A proline, set in a loop between an arginine and a glutamate, is the landmark of this site on a MaoC family dehydratase from Sulfobacillus. The binder is a 92-residue miniprotein.

Target: MYFEEFRPGTAYTLRPIEVTEQAILQFASVFDPQRIHLDPEFARKGPFGGLIASGYHTLSWVWSRWIEANVLGDESMGGPGLDRVEWLAPVRPGDTLTTVVTITSVRRSKSRPRGIVSMHFEVVNQDGTRVMAYDAAALVRLRPEEEG

Starting binder: MLAVFPLGEDKKSGYIARIYPYKTIEGKMYHVVISKRIKSKSKKPRYKNLVVLDVQPKSKKELVKLLEKVLKTFKLNPKKAKELAKEIEKLS

Predicted structure:
């Protein structure tokens, strides 16, 4: 979507994530090799009572569902960052995660030919428990003008 | 919104469909998880997922045919396909 098509207050429900033990182990083995994410026996004896996903895994997985929704699309020029990433509850094998992305604000850049789209991500599990929340911004192309 | 639809012959067979509507730029979609209930000491039931589907039905007839094939693959009653398709359409 071009910048001018984004409307503050619009919400998008993303394709759910089905969390598996295999996926948890695969991600953690490369990107977050802590024993609480790699070793079910160790994790069972710890404060979480079982294997949990890396917070970075959940963040990456949710972002992939947002990209898949193709709302940003090819008009996206990247993003300046994330803000206030909160991991609010453990993510476990067998969880179903649902995400709502809300457009919180839009602002045209004063110095560059692009817009800034701010988004809030709210992620809950099958029980309605919040597991993650964060804000992100995307830099988005302006709609092309006709020559003249 | 989640909907839970029983797939078994009786109420305690342990087979269910869980249905989650969602939306893309291209339209409304449905995430359908066919699951089997497993033992849990928790008050909340636990499930093992058998198949995960993401569908954008173009017609009720096509949706029913797809669901019949999936149910047969897992040796579940294909007659449930029409009922499941109707529940999916109610969520639209």
């Amino acid at each position: 979507m071009y910048f001018e098509e984004f409307r503050p207050g619009t919400a998008y429900t993303l394709r759910p994530i089905e969390v598996t033990e295999q996926a948890i182990l695969q991600f953690a083995s490369v990107f977050d090799p802590q024993r609480i994410h790699l070793d079910p026996e160790f994790a069972r004896k710890g404060p979480f009572g079982g294997l949990i996903a890396s917070g970075y895994h959940t963040l990456s997985w949710v972002w992939s569902r947002w990209i898949e929704a193709n709302v940003l699309g090819d008009e996206s020029m990247g993003g300046p960052g994330l803000d206030r990433v909160e991991w609010l509850a453990p993510v476990r094998p067998g969880d179903t995660l649902t995400t709502v992305v809300t457009i919180t604000s839009v602002r045209r850049s004063k110095s560059r030919p692009r817009g800034i789209v701010s988004m809030h991500f709210e992620v809950v599990n099958q029980d309605g428990t919040r597991v993650m929340a964060y804000d992100a911004a995307a830099l988005v192309r302006l709609r092309p003008e006709e020559e003249g | 919104m989640l909907a839970v639809f029983p797939l078994g012959e009786d109420k305690k067979s342990g087979y269910i469909a869980r249905i989650y509507p969602y939306k893309t730029i291209e339209g409304k979609m449905y995430h359908v998880v066919i699951s089997k209930r497993i033992k849990s000491k928790s008050k909340k039931p636990r499930y093992k997922n058998l198949v995960v589907l993401d569908v954008q039905p173009k017609s009720k007839k096509e949706l029913v045919k797809l669901l019949e094939k999936v149910l047969k693959t897992f040796k579940l009653n294909p007659k449930k396909a029409k009922e499941l398709a109707k529940e999916i359409e109610k969520l639209s």

Every structure and outcome here comes from computation, not from an assay. The binder's second strand lies along target Thr13 to Pro16, and neighboring strands reach target Arg15 and Glu18. Each trial swaps binder residues in the template, the best design so far.

## Trial 1: positions 1 and 23

Met1 to Gly changes a loop residue without steady target contact; Lys23 to Asp changes a second-strand residue whose backbone pairs with target Thr13. The swaps are predicted to make the design bind better, and it becomes the template. Asp23 keeps the pairing, touches target Tyr12 and adds a hydrogen bond to Thr13's backbone. Its short carboxylate may secure the strand, though Gly1 could contribute.

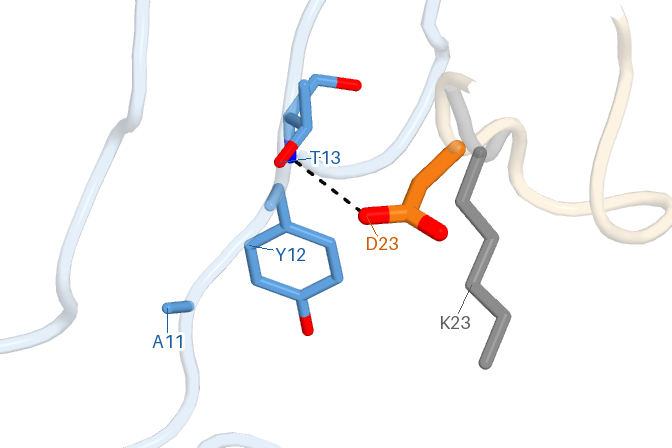
Lys23 to Asp near target Tyr12 and Thr13, with the old side chain gray, the new one orange and target residues blue. Here and below, any dashes link polar atoms that lie close in one sampled model; the text follows the consensus of the predictions, so the two can differ.

## Trial 2: positions 23 and 70

Asp23 to Met replaces that carboxylate, and Val70 to Ala changes a helix residue off the interface. The predicted effect is unfavorable, so the template stays. Met23 retains only the backbone pairing, and a nonpolar side chain probably cannot compensate for the missing hydrogen bond.

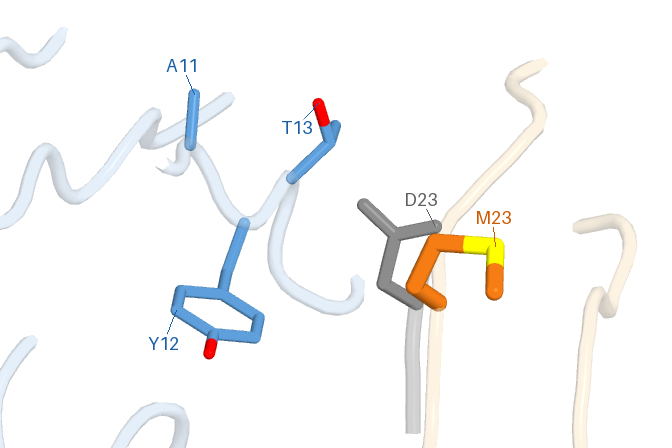
Asp23 to Met near target Tyr12 and Thr13.

## Trial 3: positions 20, 25 and 54

The swaps are Tyr20 to Arg, Ile25 to Arg and Asp54 to Thr. Tyr20 rests on target Pro16 and Thr96; loop residue Ile25 meets target Met1, Ala69 and Asn70; Asp54 forms a salt bridge with target Arg15. With these swaps, predicted binding weakens. The binder docks differently, with neither arginine engaged and Thr54 against target Thr13 and Ala69. Losing several anchors together may explain the shift.

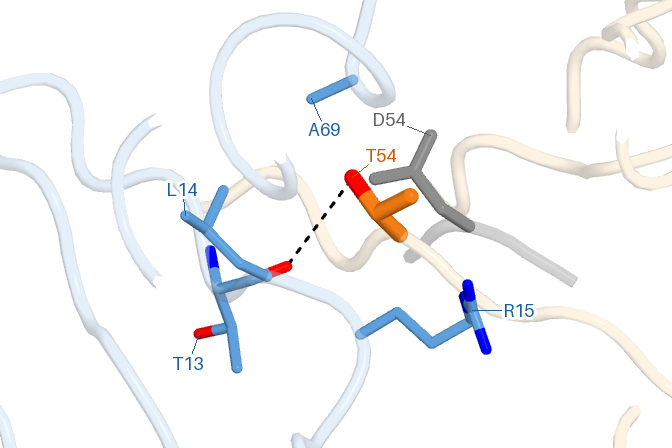
Asp54 to Thr near target Thr13, Arg15 and Ala69, with the old binder laid onto the new pose.

## Trial 4: positions 22 and 49

Tyr22 to Gln replaces a ring lying across target Thr13, Leu14 and Arg15; Asn49 to Arg changes a fourth-strand residue grazing target Glu18. The pair is predicted to make the design bind far worse, and no reliable complex emerges. Losing the broad aromatic surface is a plausible cause, but Arg49 may also matter.

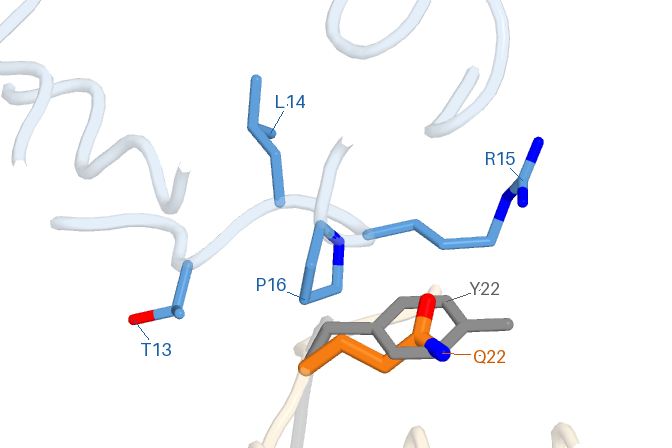
Tyr22 to Gln beside target Thr13 to Pro16.

## Trial 5: positions 21, 22, 24 and 54

Pro21 to Ser and Thr24 to Val alter light contacts with target Thr13 and Ala69, respectively. Tyr22 to Glu removes the ring, and Asp54 to Ala the salt bridge. The computed effect is strongly unfavorable, leaving the binder's placement uncertain. Both residues that contact target Arg15 change, which may be too much to absorb.

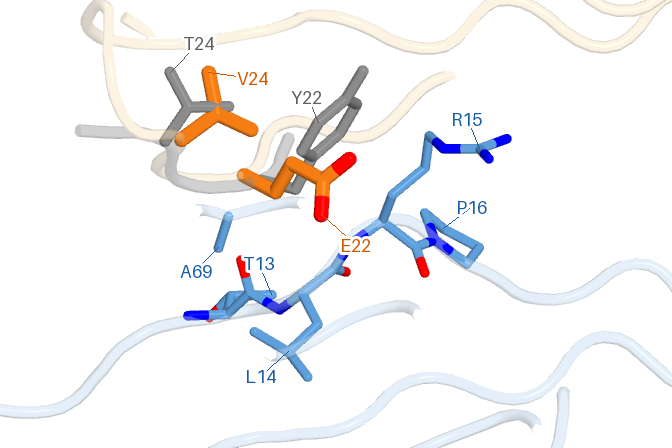
Tyr22 to Glu and Thr24 to Val near target Thr13 to Pro16 and Ala69, with the variant laid onto the template's pose.

## Trial 6: positions 18, 22 and 23

Arg18 to Pro changes a residue brushing target Thr96, while Tyr22 to Glu and Asp23 to His change the pair along target Thr13. Predicted binding weakens sharply, with no dependable docking. Besides the loss of ring and carboxylate, proline may disturb the strand, since it lacks a backbone NH.

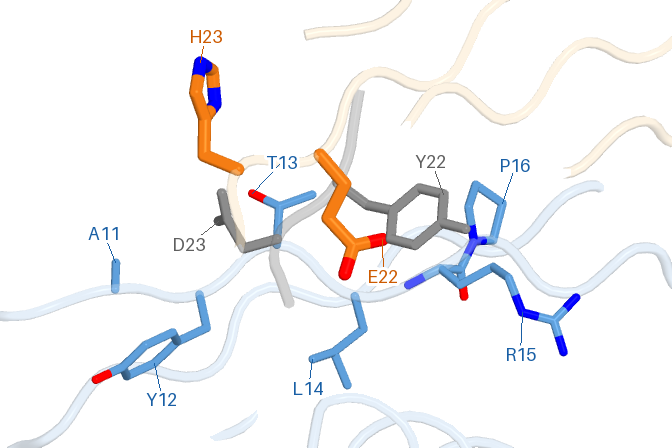
Tyr22 to Glu and Asp23 to His beside target Ala11 to Pro16, with the variant laid onto the template's pose.

## Trial 7: positions 21, 23, 31 and 54

Pro21 to Ala and Asp23 to Asn alter contacts with target Thr13, and Asp54 to Glu lengthens the partner of target Arg15. His31 to Tyr replaces a third-strand residue that touches target Pro16 and hydrogen-bonds to Glu18. Together they are expected to make the design bind far worse, and its position is unresolved. Even chemically similar replacements may upset hydrogen-bond geometry.

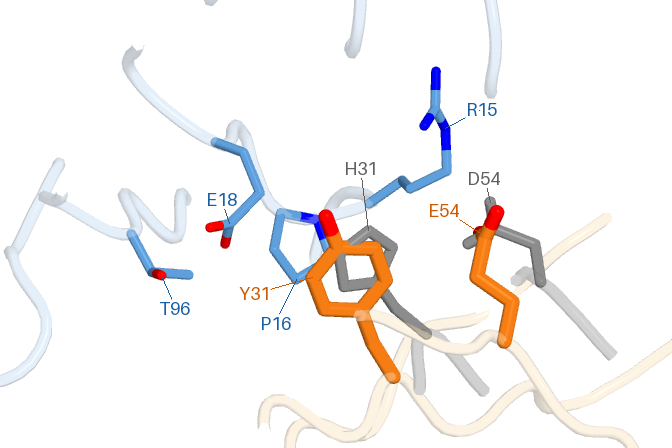
His31 to Tyr and Asp54 to Glu near target Arg15, Pro16 and Glu18.

## Trial 8: positions 22, 23 and 31

Tyr22 to Gln, Asp23 to Thr and His31 to Ile replace residues spanning target Tyr12 to Glu18. The predicted effect is severely unfavorable, without a trustworthy arrangement. Isoleucine's side chain cannot hydrogen-bond to Glu18, but the other two losses could matter as much.

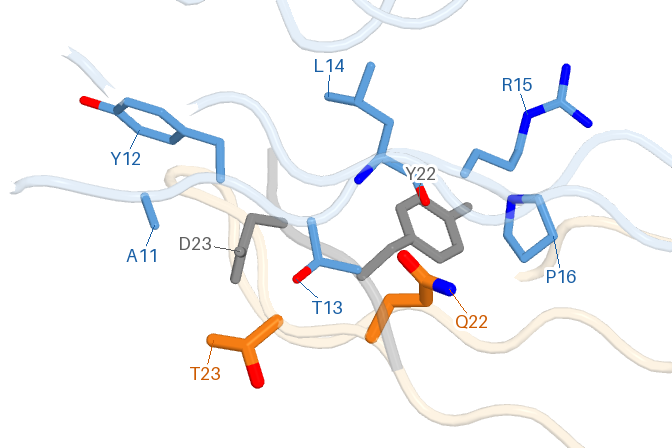
Tyr22 to Gln and Asp23 to Thr beside target Ala11 to Pro16, with the variant laid onto the template's pose.

## Trial 9: positions 18 and 54

Arg18 to Glu reverses a charge near target Thr96, and Asp54 to Asn neutralizes the partner of target Arg15. Modelled binding falls steeply, and no convincing complex forms. The forfeited salt bridge may be responsible, or the new acid may suit this acidic target poorly.

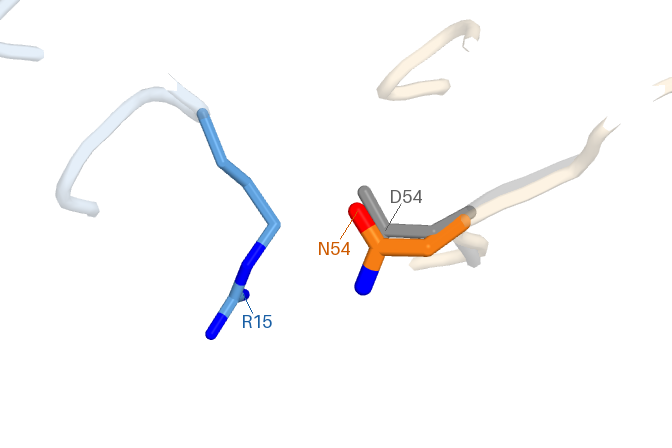
Asp54 to Asn near target Arg15, with the variant laid onto the template's pose.

## Trial 10: positions 23 and 73

Asp23 to Gln changes the partner of target Tyr12 and Thr13; Thr73 to Lys changes a helix residue without target contact. The swaps are predicted to make the design bind worse. Like methionine, glutamine keeps only the backbone pairing, suggesting that aspartate's extra hydrogen bond matters.

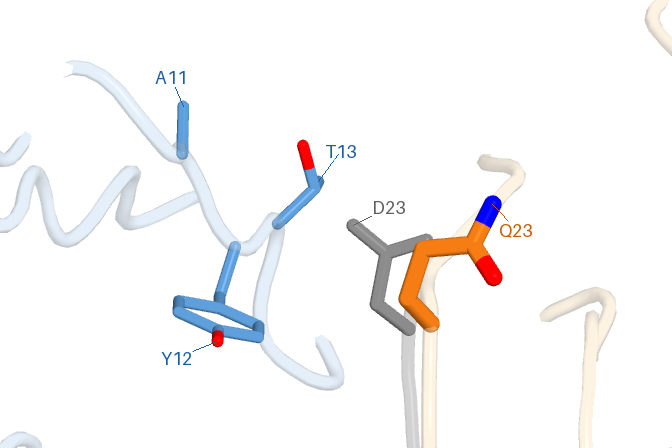
Asp23 to Gln near target Tyr12 and Thr13.

## Trial 11: positions 5 and 73

Phe5 to Val, in the first strand, and Thr73 to Glu, in the helix, involve no steady target contacts. The predicted effect is favorable, and both enter the template. Neither new residue engages the target, so contacts do not explain the gain.

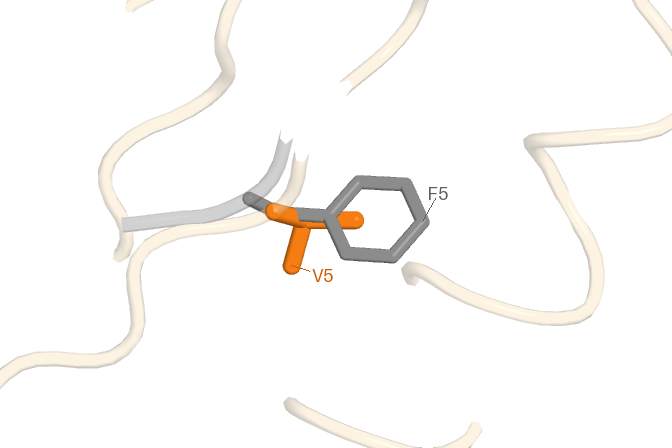
Phe5 to Val, with no target residue close enough to draw.

## Trial 12: positions 22, 44 and 52

Tyr22 to Met replaces the ring, which now also covers target Pro16. Lys44 to Arg alters a loop salt bridge with target Asp127, and Val52 to Thr a fourth-strand contact with target Glu18. Predicted binding weakens greatly, and the binder cannot be placed reliably. Flexible methionine may be a poor substitute for a flat ring, though the swap is not isolated.

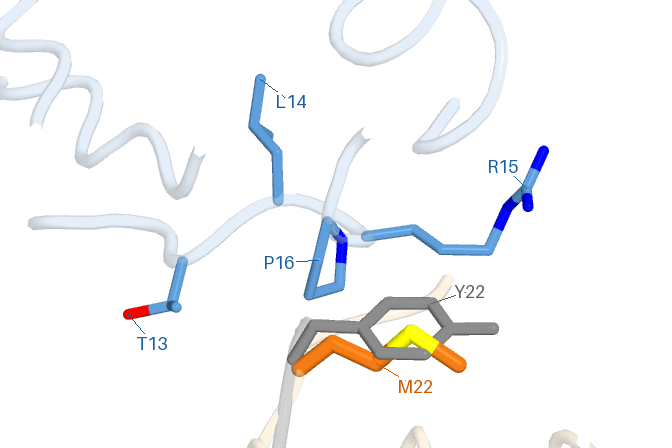
Tyr22 to Met beside target Thr13 to Pro16.

## Trial 13: positions 20, 25 and 35

Tyr20 to Phe removes a hydroxyl from the ring on target Pro16 and Thr96. Ile25 to Pro changes the residue hydrogen-bonded to target Ala69's backbone, and Ser35 to Ala lies off the interface. These swaps are predicted to make the design bind better, and all carry forward.

Phe20 keeps its contacts and reaches target Gln126, as do binder Leu2 and Arg18. This new packing may outweigh the losses: Pro25 only skims target Ala69 and Asn70, Arg18 loses a hydrogen bond to target Thr96, and Lys44 leaves target Asp127.

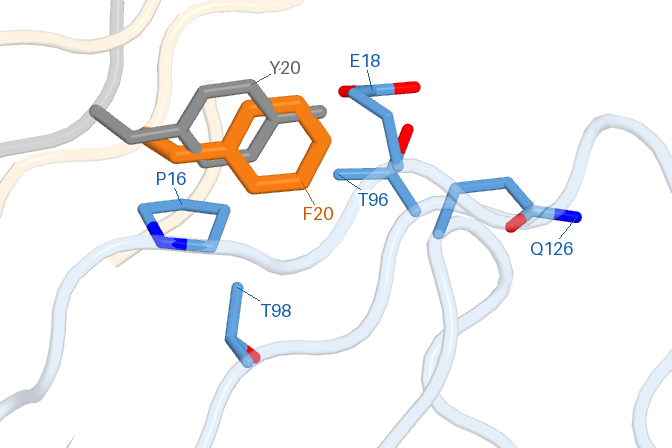
Tyr20 to Phe near target Pro16, Thr96 and Gln126.

## Trial 14: positions 2, 22 and 23

Leu2 to Phe changes a contact with target Gln126, Tyr22 to Trp enlarges the central ring, and Asp23 to Asn removes the charge beside target Thr13. The computed effect is unfavorable. Phe2 and Trp22 keep their predecessors' partners, but Asn23 lacks the extra hydrogen bond, a likely source of the decline.

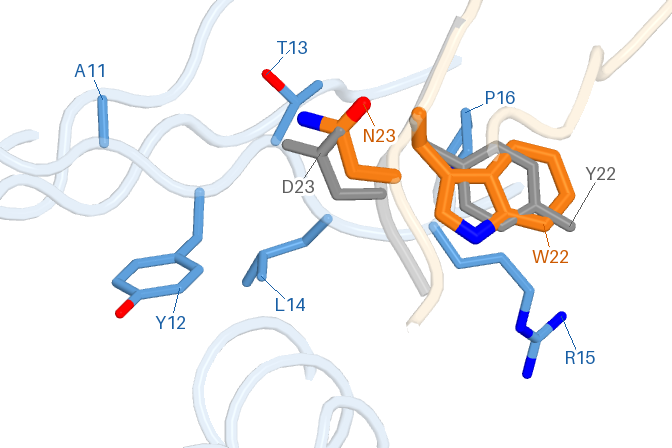
Tyr22 to Trp and Asp23 to Asn beside target Ala11 to Pro16.

## Trial 15: positions 2, 41, 52 and 57

Leu2 to Pro and Val52 to Ala alter contacts with target Gln126 and Glu18, respectively. Lys41 to Asn and Pro57 to Leu change loop residues off the interface. Predicted binding improves, and all four join the template. Pro2 barely reaches Gln126, while Ala52 still meets Glu18. A smaller neighbor may suit that glutamate, but the contacts reveal no clear cause.

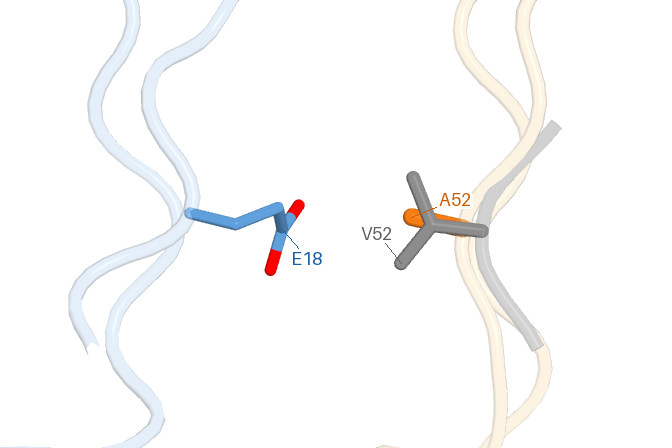
Val52 to Ala beside target Glu18.

## Trial 16: positions 18 and 52

Arg18 to Lys changes a contact with target Gln126, and Ala52 to Leu adds bulk against target Glu18. The pair is predicted to make the design bind worse. Lys18 only grazes Gln126, and binder Asn49 loses its hydrogen bond to target Gly94's backbone. Leu52 still touches Glu18 and may crowd this corner.

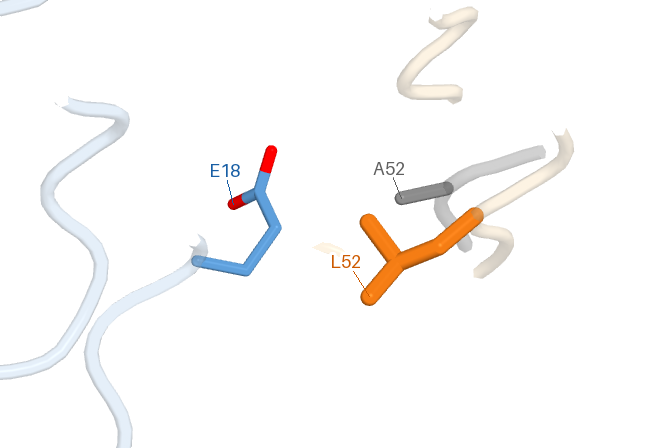
Ala52 to Leu beside target Glu18.

## What the target wants

The best design comes from trial 15 and carries the swaps of trials 1, 11, 13 and 15. It is predicted to bind far better than the start, with a confidently modelled interface.

Final binder: GPAVVPLGEDKKSGYIARIFPYDTPEGKMYHVVIAKRIKSNSKKPRYKNLVALDVQLKSKKELVKLLEKVLKEFKLNPKKAKELAKEIEKLS

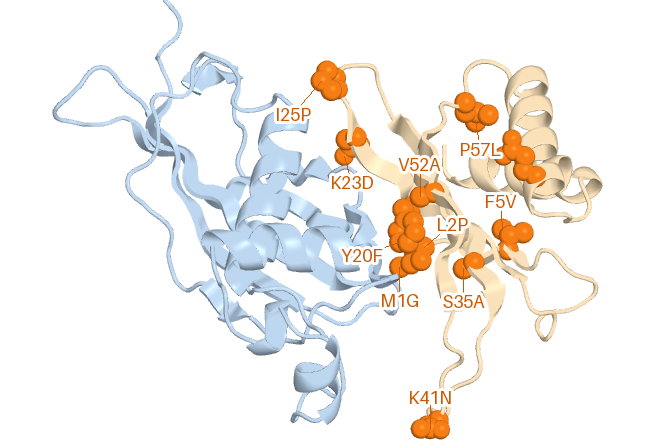
The final complex, with the target pale blue, the binder pale orange and side chains that differ from the start as orange spheres.

The predictions favor a strand paired with target Thr13, carrying aspartate at binder position 23 and aromatic rings at 20 and 22: phenylalanine on target Pro16, Thr96 and Gln126, and tyrosine across target Thr13 to Pro16. Around target Glu18, they favor hydrogen-bonding His31 and Asn49 beside a small residue at 52. Binder Arg18 and Pro25 cover the edges, at target Gln126 and Ala69.

The predictions argue against a nonaromatic residue at 22 or any tested replacement for Asp23. Every variant that changes Asp54 also fares worse, although its salt bridge is not among the final contacts. Because swaps always come in groups, each single-position preference remains an inference.